Stepwise mutation of an antibody Fv against a DUF5666 domain-containing protein

The target was a DUF5666 domain-containing protein from Betaproteobacteria, possibly one domain of it: MLRYSLQNHIAIVVAAAFTATATNTAHSAPSFQVKVENKCASPVPFVIQKKGSSLNTSLPPRTSATHSLEAGDRISVGRALVHTVSSASTKQPVIVCKK
The starting design was an antibody Fv with heavy chain HC and light chain LC, each numbered sequentially: VH: EVQLVQSGAEVKKPGESLKISCKGSGYISDKTRIGWVRQMPGKGLEWMGIIILTSSKTRYSPSFQGQVTISADKSISTAYLQWSSLKASDTAMYYCARSEYDSGYFNFWGQGTLVTVSS VL: DIVMTQSPDSLAVSLGERATINCKSSQSLLKKKWKLNMLAWYQQKPGQPPKLLIYWASFRYSGVPDRFSGSGSGTDFTLTISSLQAEDVAVYYCQQSLQYPSTFGQGTKVEIK

Structure prediction before any mutation:
């Protein structure tokens, strides 16, 4: 009885705190403007992997594009992981192809 | 996986208005373009126009300029195709399709929305 | 507008044989800045939306079987299915994206002979 009553009280407090945390996570996580750059004279197929989804695309030769990405998003070329996004990813371009 | 989910089939009468939707699930880039493509029964594909989701800038095929409105709500990753006054000749399958940057090709397609306009 | 003309309008090919579809544009599709031909190929099976096969004339999209290949440049382009399978029965469209409005070819229906 005491443990069940305490567990119910703890669950209410945890649920309230978890609800507040879930409310904060119900909004989009912060996005970073990440510049992805192809320095090669040929196009480069690449993949942006997000939690629960992926984008397969290709950058034209000597082109860059800015993506709004979240921490933990991954950028790959073929099977090779090139970058995992963090707040620091805004500091310089993610290079998907070099000469 | 990126998916484009369109609103359901519509049966309308001439003169009625209609707005159909195309919602992107998964990642939508700030550089993502959504195009609309008409396919009349038994016919080929017709490029109607595109919208850049982040800026709402549009380009229309001359054949559709002034006939439809393409719009977007970037907060919900959704593009729209709208008629103010439907005609029987608007009976067709309407696809939305996605391209990245100015790449020009459509790498993802919605399932289509069948619009039937009859008296 | 750039007119896209496919040939033939329909094509019957035996299983395992080569299918060849041609697409001609009324003007060059070369985007000089990228040195790429702005031409894509799509497959549309009955009751389904189109599916991207080839982009920029010769690049096979992710997940597309390697029996599909694209070639050509300028105004003359070819889609080749090296060994036709039963699931390849579809209508195939070319599309130019060099300039607005983007335009599609009229389609080529591929059937089993």
């Amino acid at each position: 009885m005491l443990r069940y009553s305490l567990q119910n009280h703890i669950a209410i407090v945890v649920a309230a705190a978890f609800t507040a945390t879930a409310t904060n996570t119900a909004h989009s996580a912060p996005s970073f403007q990440v510049k992805v750059e192809n320095k090669c004279a040929s196009p480069v197929p690449f993949v942006i992997q997000k939690k629960g989804s992926s984008l397969n695309t290709s950058l034209p030769p000597r082109t860059s594009a800015t993506h709004s990405l979240e921490a933990g998003d991954r950028i790959s070329v073929g099977r090779a992981l090139v970058h995992t996004v963090s707040s620091a990813s805004t500091k310089q371009p993610v290079i998907v192809c070099k000469k | 996986e990126v998916q484009l989910v369109q609103s359901g089939a519509e049966v309308k009468k001439p003169g009625e208005s209609l707005k159909i939707s195309c919602k992107g699930s998964g990642y939508i880039s700030d550089k993502t373009r959504i195009g609309w493509v008409r396919q009349m029964p038994g016919k080929g594909l017709e490029w109607m126009g595109i919208i850049i989701l982040t800026s709402s800038k549009t380009r229309y095929s001359p054949s559709f300029q002034g006939q439809v409105t393409i719009s977007a709500d970037k907060s919900i990753s959704t593009a729209y195709l709208q008629w103010s006054s439907l005609k029987a000749s608007d009976t067709a399958m309407y696809y939305c399709a996605r391209s990245e940057y100015d790449s020009g090709y459509f790498n993802f397609w919605g399932q289509g929305t069948l619009v039937t306009v009859s008296s | 507008d750039i007119v896209m003309t496919q040939s033939p309008d329909s094509l019957a090919v035996s299983l395992g044989e080569r299918a060849t579809i041609n697409c001609k544009s009324s003007q060059s599709l070369l985007k000089k800045k990228w040195k790429l031909n702005m031409l894509a190929w799509y497959q549309q099976k009955p009751g389904q939306p189109p599916k991207l096969l080839i982009y920029w004339a010769s690049f096979r999209y992710s997940g597309v079987p390697d029996r599909f290949s694209g070639s050509g440049s300028g105004t003359d382009f070819t889609l080749t299915i090296s060994s036709l399978q039963a699931e390849d029965v579809a209508v195939y469209y070319c599309q130019q994206s060099l300039q607005y409005p983007s335009t599609f070819g009229q389609g080529t229906k591929v059937e089993i002979k």
Nothing here was tested at the bench; the structures and every effect on binding come from a model's predictions.

Step 1 combined three HC mutations, G26E and Y27K in CDR-H1 and Y101D in CDR-H3. The variant was much less likely to bind, by the model, and was dropped. In the starting design, Y27 packed against target K50, L55 and H67 and hydrogen-bonded to H67. Y101 packed against target L59, A65 and H67, also with a hydrogen bond to H67, while G26 had no steady contact. The variant's pose was too uncertain to read new contacts. Lysine at 27 probably suited this site poorly, since it would put a positive charge near target K50.

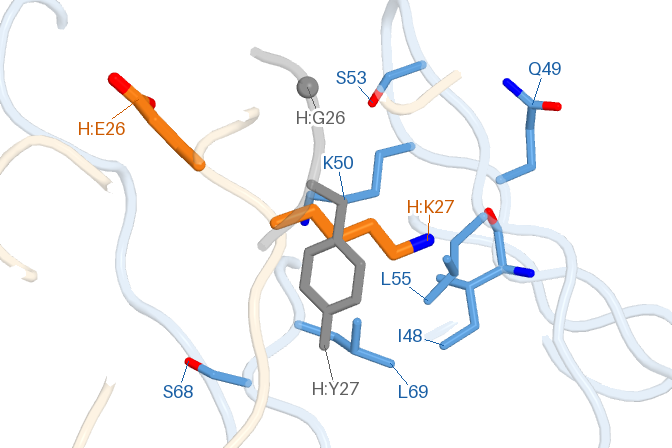
Close-up of HC Y27K and G26E laid onto the earlier design's pose, with the old side chains in gray, the new ones in orange and target residues I48, Q49, K50, S53, L55, S68 and L69 in blue. Dashes in these pictures mark polar contacts in a single prediction; only those that persist from model to model count as bonds in the text.

Step 2 tested HC G26I and D30P in CDR-H1 with Y105F in CDR-H3. By the score the variant was far inferior, so the starting design remained the current lead. None of the three positions had held a firm contact: D30 only grazed target Q33, and Y105 only grazed T57 and S58. With no dependable pose for the variant, the contacts do not explain the size of the drop.

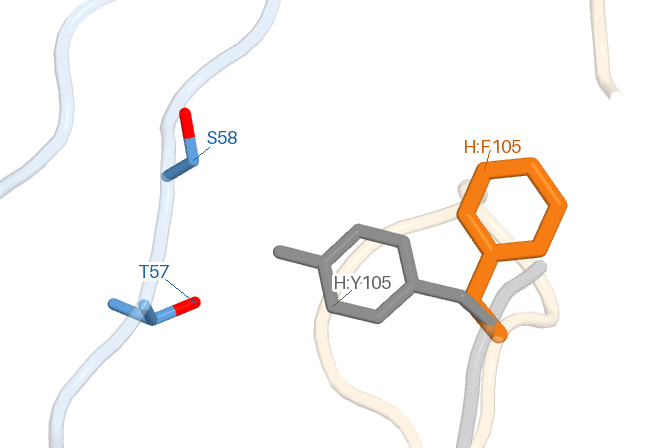
Close-up of HC Y105F laid onto the earlier design's pose, with target residues T57 and S58.

Step 3 brought together HC Y27S, HC D102Y in CDR-H3 and LC W34Y in CDR-L1. This variant was more likely to bind, by the model, and became the current lead. S27 gave up the tyrosine's packing but kept the hydrogen bond to target H67. Nearby, the backbones of I28 and D30 now paired with those of target S68 and T66, and S29 packed on H67. Y34 kept the tryptophan's contact with target P60 and exchanged P61 for T63. Y102 made no steady contact, and Y101 lost its packing on L59 and A65. The smaller serine may have let CDR-H1 settle closer to the target, though the three mutations were not separated.

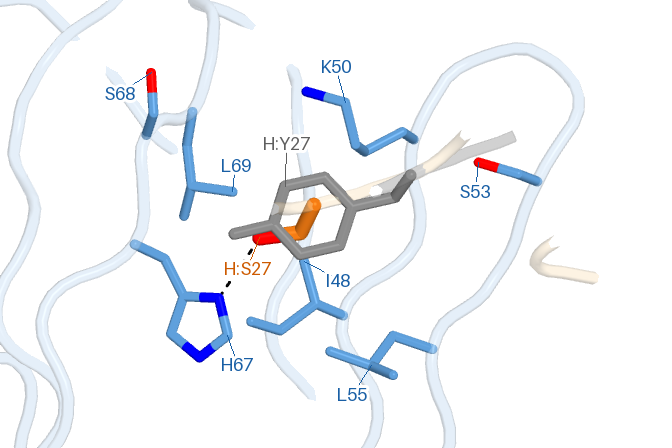
Close-up of HC Y27S with target residues I48, K50, S53, L55, H67, S68 and L69.

Step 4 introduced HC D30N, K31H and I52L, the last in CDR-H2. The result was superior by the score, and all three mutations were carried forward. N30 reproduced the aspartate's contacts with target T66: backbone pairing, a side-chain hydrogen bond to the T66 backbone, and packing. H31 still packed on target A65 but lost the lysine's hydrogen bond to the backbone of S64. Position 52 touched nothing steadily before or after. On contacts alone, the predicted gain is unexplained.

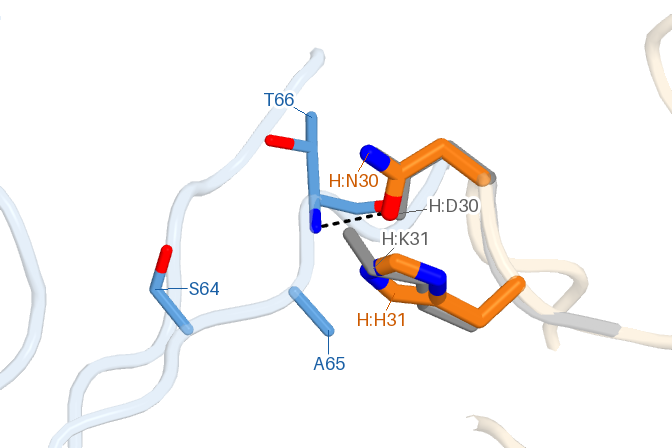
Close-up of HC D30N and K31H, with the old binder laid onto the new pose and target residues S64, A65 and T66.

Step 5 paired HC H31K with LC Y34W and LC F59Y, the first two restoring starting residues. Predicted binding was much less likely, and the current lead stood. In that lead, H31 packed on target A65, Y34 on P60, P61 and T63, and F59 of CDR-L2 on P43. The variant had no trustworthy pose, so the loss cannot be assigned to any one mutation.

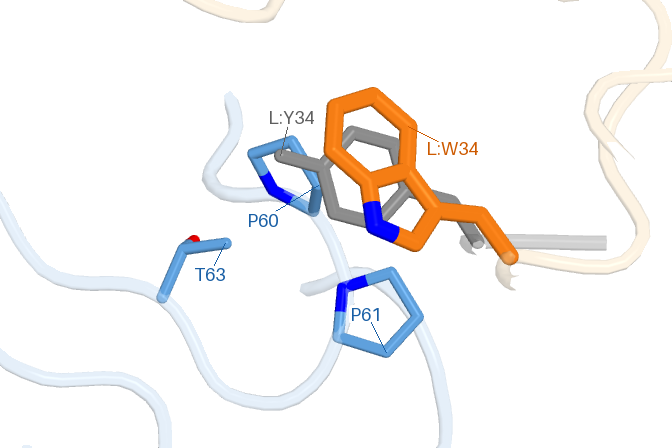
Close-up of LC Y34W laid onto the earlier design's pose, with target residues P60, P61 and T63.

Step 6 changed HC G26H, R33Q and R98Y, the last in CDR-H3. The model rated this variant more likely to bind, and it replaced the current lead. Y98 packed on target L55, which R98 had only brushed; an aromatic ring is plausibly a better partner than a charged chain for that greasy leucine. H26 stayed at the margin of target K50 and S53, and position 33 remained without steady contact. Elsewhere, E100 gained a hydrogen bond to target T57 and Y102 began packing on L59 and P60, while HC V2 lost its backbone pairing with S54 and its packing on L55.

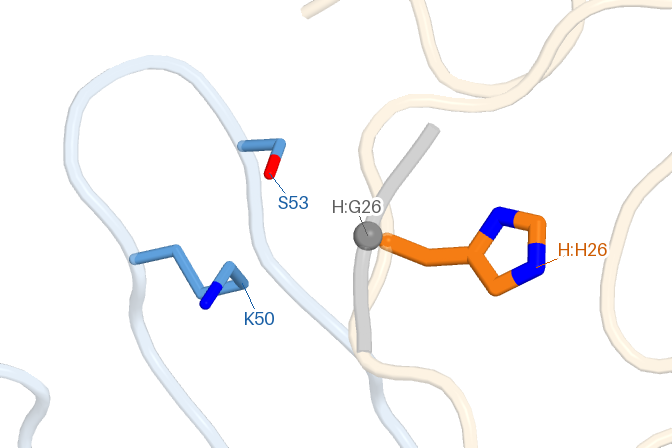
Close-up of HC G26H with target residues K50 and S53.

Step 7 joined HC Y102F to LC Y34L and L36W. It was far inferior by the score and went no further. The lead's Y102 packed on target L59 and P60, Y34 on P60 and T63, and L36 on P43. No reliable pose emerged to show what replaced these contacts, and the three mutations cannot be told apart.

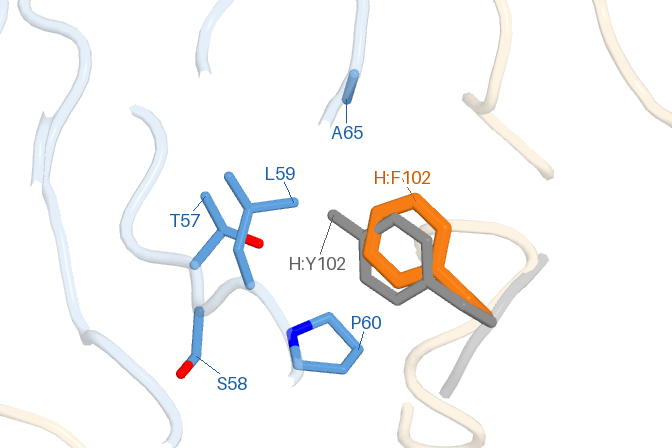
Close-up of HC Y102F laid onto the earlier design's pose, with target residues T57, S58, L59, P60 and A65.

Step 8 carried HC S27P, HC Y98N and LC Y34M. By the model it was much less likely to bind, leaving the current lead unchanged. P27 packed on target I48, K50 and L55 but lost the serine's hydrogen bond to H67, which proline's side chain cannot make. N98 merely grazed L55, M34 kept P60 but not T63, and E100 lost its hydrogen bond to T57.

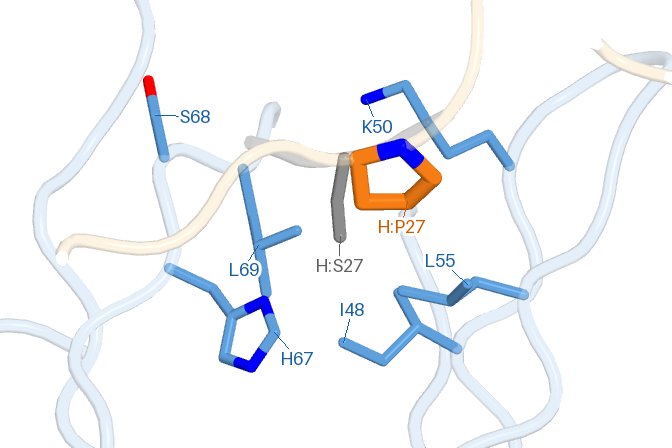
Close-up of HC S27P with target residues I48, K50, L55, H67, S68 and L69.

Step 9 put HC Y102D together with LC L36I and F59W. The variant scored as far inferior and was set aside. The residues replaced had packed on target L59 and P60 (Y102) and on P43 (L36 and F59). The new pose was too unsure to interpret, but a charged aspartate would be expected to suit the nonpolar L59 and P60 badly.

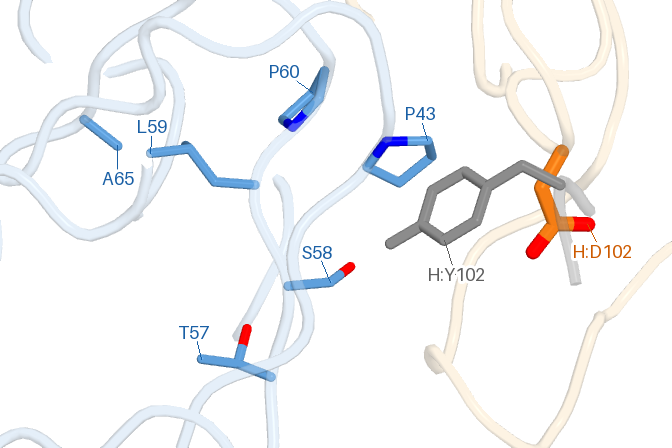
Close-up of HC Y102D with target residues P43, T57, S58, L59, P60 and A65.

Step 10 combined HC I28F, HC S29I and LC Y34P. Binding was predicted to be much less likely, and the lead was kept. The binder shifted on the target. F28 lost the backbone pairing with target S68, N30 lost its own with T66, and S27 lost its hydrogen bond to H67. I29 still packed on H67, and P34 packed on P60 and P61 instead of P60 and T63. New contacts from HC V2 to S54, H31 to H67 and Y102 to A65 did not offset this in the prediction. The bulkier side chains may have disturbed CDR-H1.

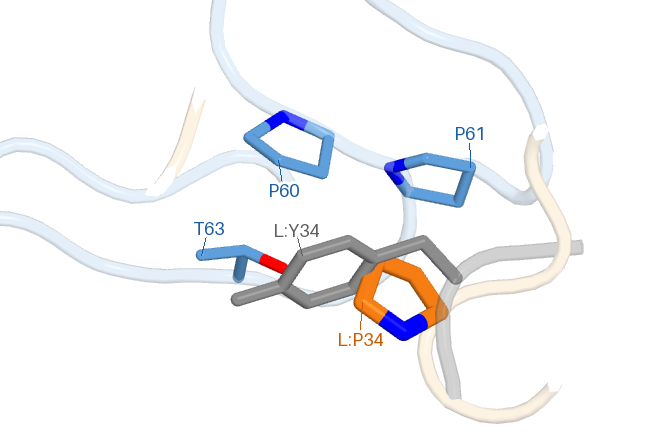
Close-up of LC Y34P, with the old binder laid onto the new pose and target residues P60, P61 and T63.

Step 11 tried HC S27Q, N30Q and Y98W. It came out far inferior by the score, and the current lead held. Q27 found hydrogen bonds to target S31 and K50 and packed on K50, but gave up H67. Q30 kept only its packing on T66, W98 barely reached L55, and the I28 pairing with S68 disappeared, although Y102 added packing on A65. The longer glutamines perhaps fitted this close-lying loop less well.

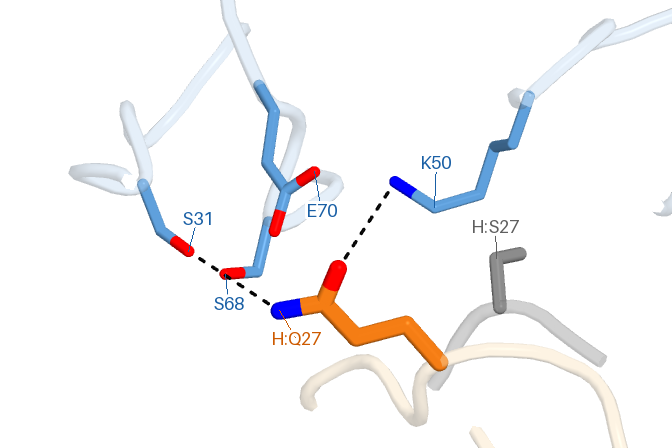
Close-up of HC S27Q, with the old binder laid onto the new pose and target residues S31, K50, S68 and E70.

Step 12 made HC I28W, S29R and E100D. The model judged the variant much less likely to bind, and none of it was retained. At stake were the I28 backbone pairing with target S68, the S29 packing on H67 and the E100 hydrogen bond to T57. Their fate is unclear because the pose was not dependable; the shorter aspartate may have reached T57 less easily.

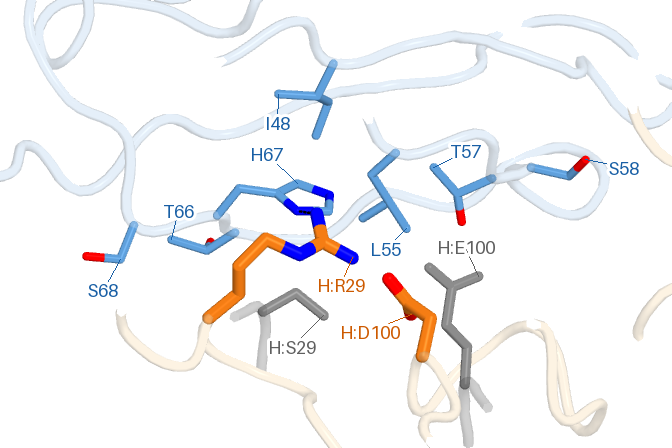
Close-up of HC E100D and S29R with target residues I48, L55, T57, S58, T66, H67 and S68.

Step 13 mixed HC I28T, Y102D and N107Q. This was far inferior by the score, so the lead did not change. The pose moved: T28 packed on target K50 and used its backbone to hydrogen-bond H67, while S27 and S29 both lost H67. D102 had no steady contact, consistent with a charged group being a poor match for L59 and P60. Q107 only skimmed L55, N56 and T57, without N107's hydrogen bond to the N56 backbone. LC L36 gained packing on P60.

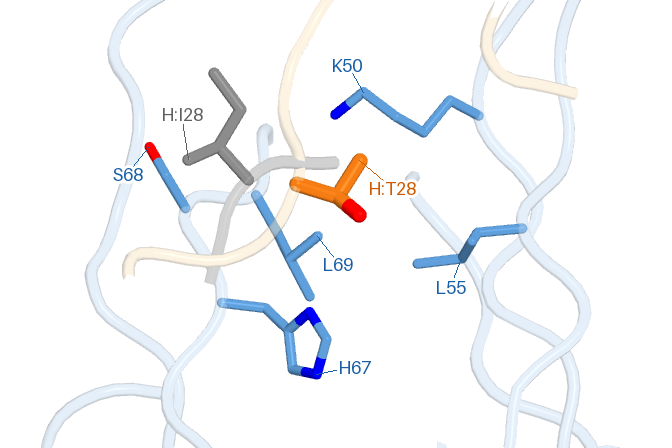
Close-up of HC I28T with target residues K50, L55, H67, S68 and L69.

Step 14 brought in HC Y102S, LC Y55R (a framework position) and LC S62P in CDR-L2. Predicted binding was again much less likely, and the variant was discarded. S102 kept target P60 but not L59, as its small size might suggest. R55 lost the tyrosine's hydrogen bond and packing on S58, coming only near P45. P62 still packed on N56 without the serine's hydrogen bond. LC W56 lost P60 and LC Y61 its hydrogen bond to the N56 backbone, while HC Y105 gained one to S58.

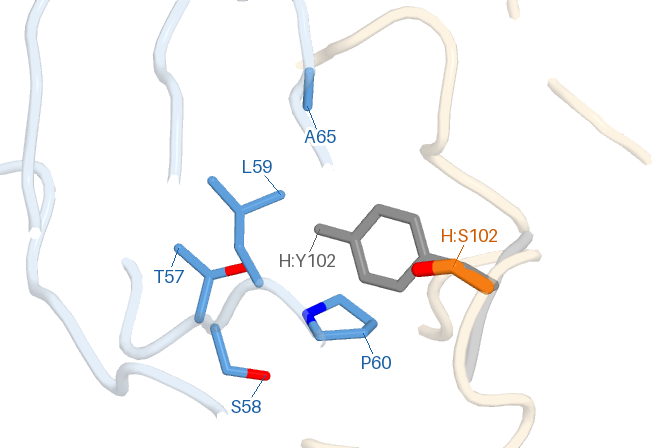
Close-up of HC Y102S with target residues T57, S58, L59, P60 and A65.

Step 15 grouped HC S27T with LC Y34E and Y55M. The score placed it far below the current lead, which stayed in force. The lead's S27 hydrogen-bonded to target H67, Y34 packed on P60 and T63, and Y55 both packed on and hydrogen-bonded to S58. The variant's pose was not clear enough to follow these contacts, but methionine at 55 could not have supplied the tyrosine's hydroxyl.

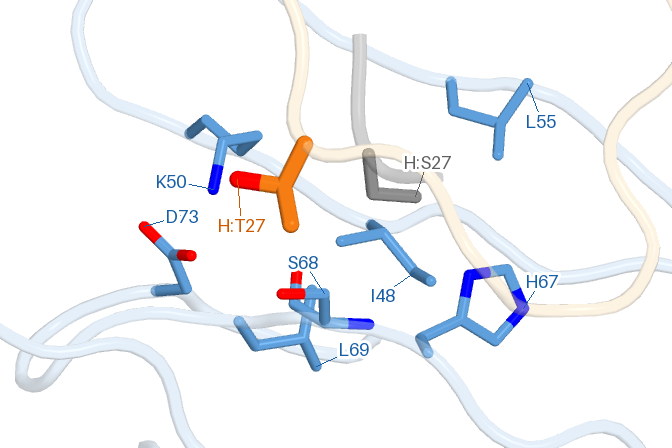
Close-up of HC S27T laid onto the earlier design's pose, with target residues I48, K50, L55, H67, S68, L69 and D73.

Step 16 placed charges at three positions: HC Y102K, LC Y34D and LC W56E. The variant was much less likely to bind, by the model, and was abandoned. Y102, Y34 and W56 had all packed on target P60, with W56 also covering P43 and S58. No firm pose was obtained, yet charged side chains are an unlikely substitute for aromatic ones against prolines.

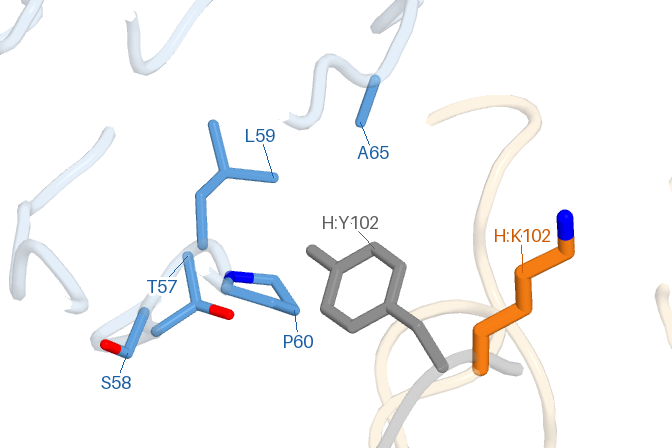
Close-up of HC Y102K laid onto the earlier design's pose, with target residues T57, S58, L59, P60 and A65.

Step 17 united HC S27T, I28M and Y102F. It was inferior by the score, plainly though not drastically, and was not adopted. F102 kept its packing on target L59 and P60 and added A65, so lost packing there does not account for the result. T27 lost H67, M28 only grazed S68 without the backbone pairing, and N30 lost its hydrogen bond to the T66 backbone, though H31 gained one. The weakened CDR-H1 contacts may explain the decline.

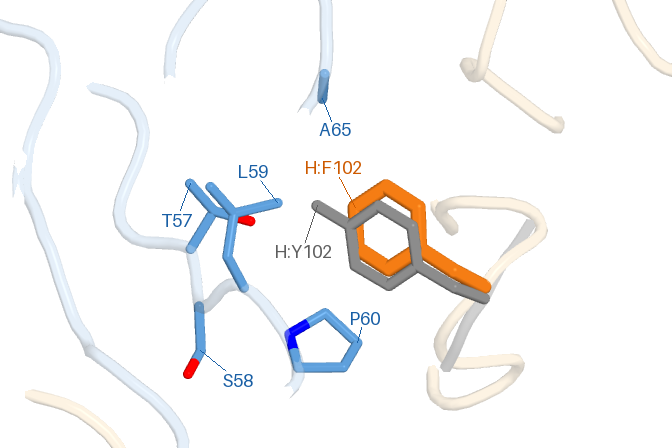
Close-up of HC Y102F with target residues T57, S58, L59, P60 and A65.

The best design overall was therefore the lead from step 6, predicted to be far more likely to bind than the start. It carried HC G26H, Y27S, D30N, K31H, R33Q, I52L, R98Y and D102Y, and LC W34Y: VH: EVQLVQSGAEVKKPGESLKISCKGSHSISNHTQIGWVRQMPGKGLEWMGIILLTSSKTRYSPSFQGQVTISADKSISTAYLQWSSLKASDTAMYYCAYSEYYSGYFNFWGQGTLVTVSS VL: DIVMTQSPDSLAVSLGERATINCKSSQSLLKKKYKLNMLAWYQQKPGQPPKLLIYWASFRYSGVPDRFSGSGSGTDFTLTISSLQAEDVAVYYCQQSLQYPSTFGQGTKVEIK

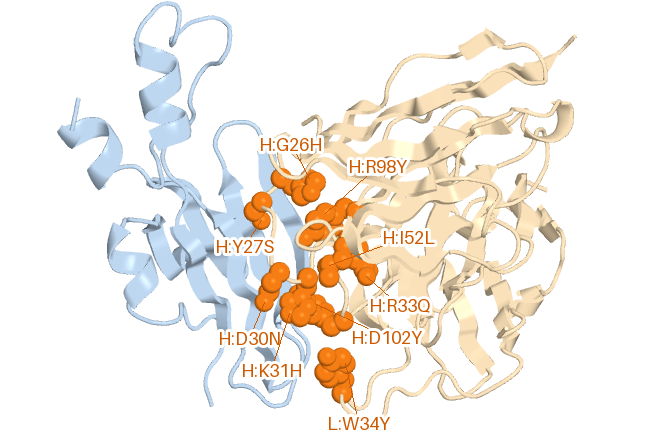
The whole final complex, with the target in pale blue, the binder in pale orange and the side chains that differ from the start as orange spheres.

The predictions favored a binder that laid CDR-H1 along target S64 to S68 and set aromatic side chains against L55, L59 and the prolines. At HC 27, a small serine that hydrogen-bonded H67 was preferred; the variants with lysine, proline, glutamine or threonine there all fell short, always alongside other mutations. Isoleucine at HC 28, serine at 29 and asparagine at 30 accompanied the backbone pairing with S68 and T66 and the packing on H67, and bulky or longer replacements are best avoided. Tyrosine at HC 98 suited L55 better than arginine, asparagine or tryptophan appeared to. Tyrosine at HC 102 served L59 and P60; aspartate, lysine and serine belonged to much weaker variants, while phenylalanine kept the packing and remains unresolved. HC E100 and N107 offered hydrogen bonds to T57 and the N56 backbone, and their one-step changes in length did not help in the combinations tried. On the light chain, tyrosine at 34 and tryptophan at 56 covered P60, leucine at 36 and phenylalanine at 59 covered P43, and Y55, Y61 and S62 held S58 and N56. Charges at LC 34 or 56 are to be avoided. Because every step combined three mutations, these preferences describe sets of changes more surely than single residues.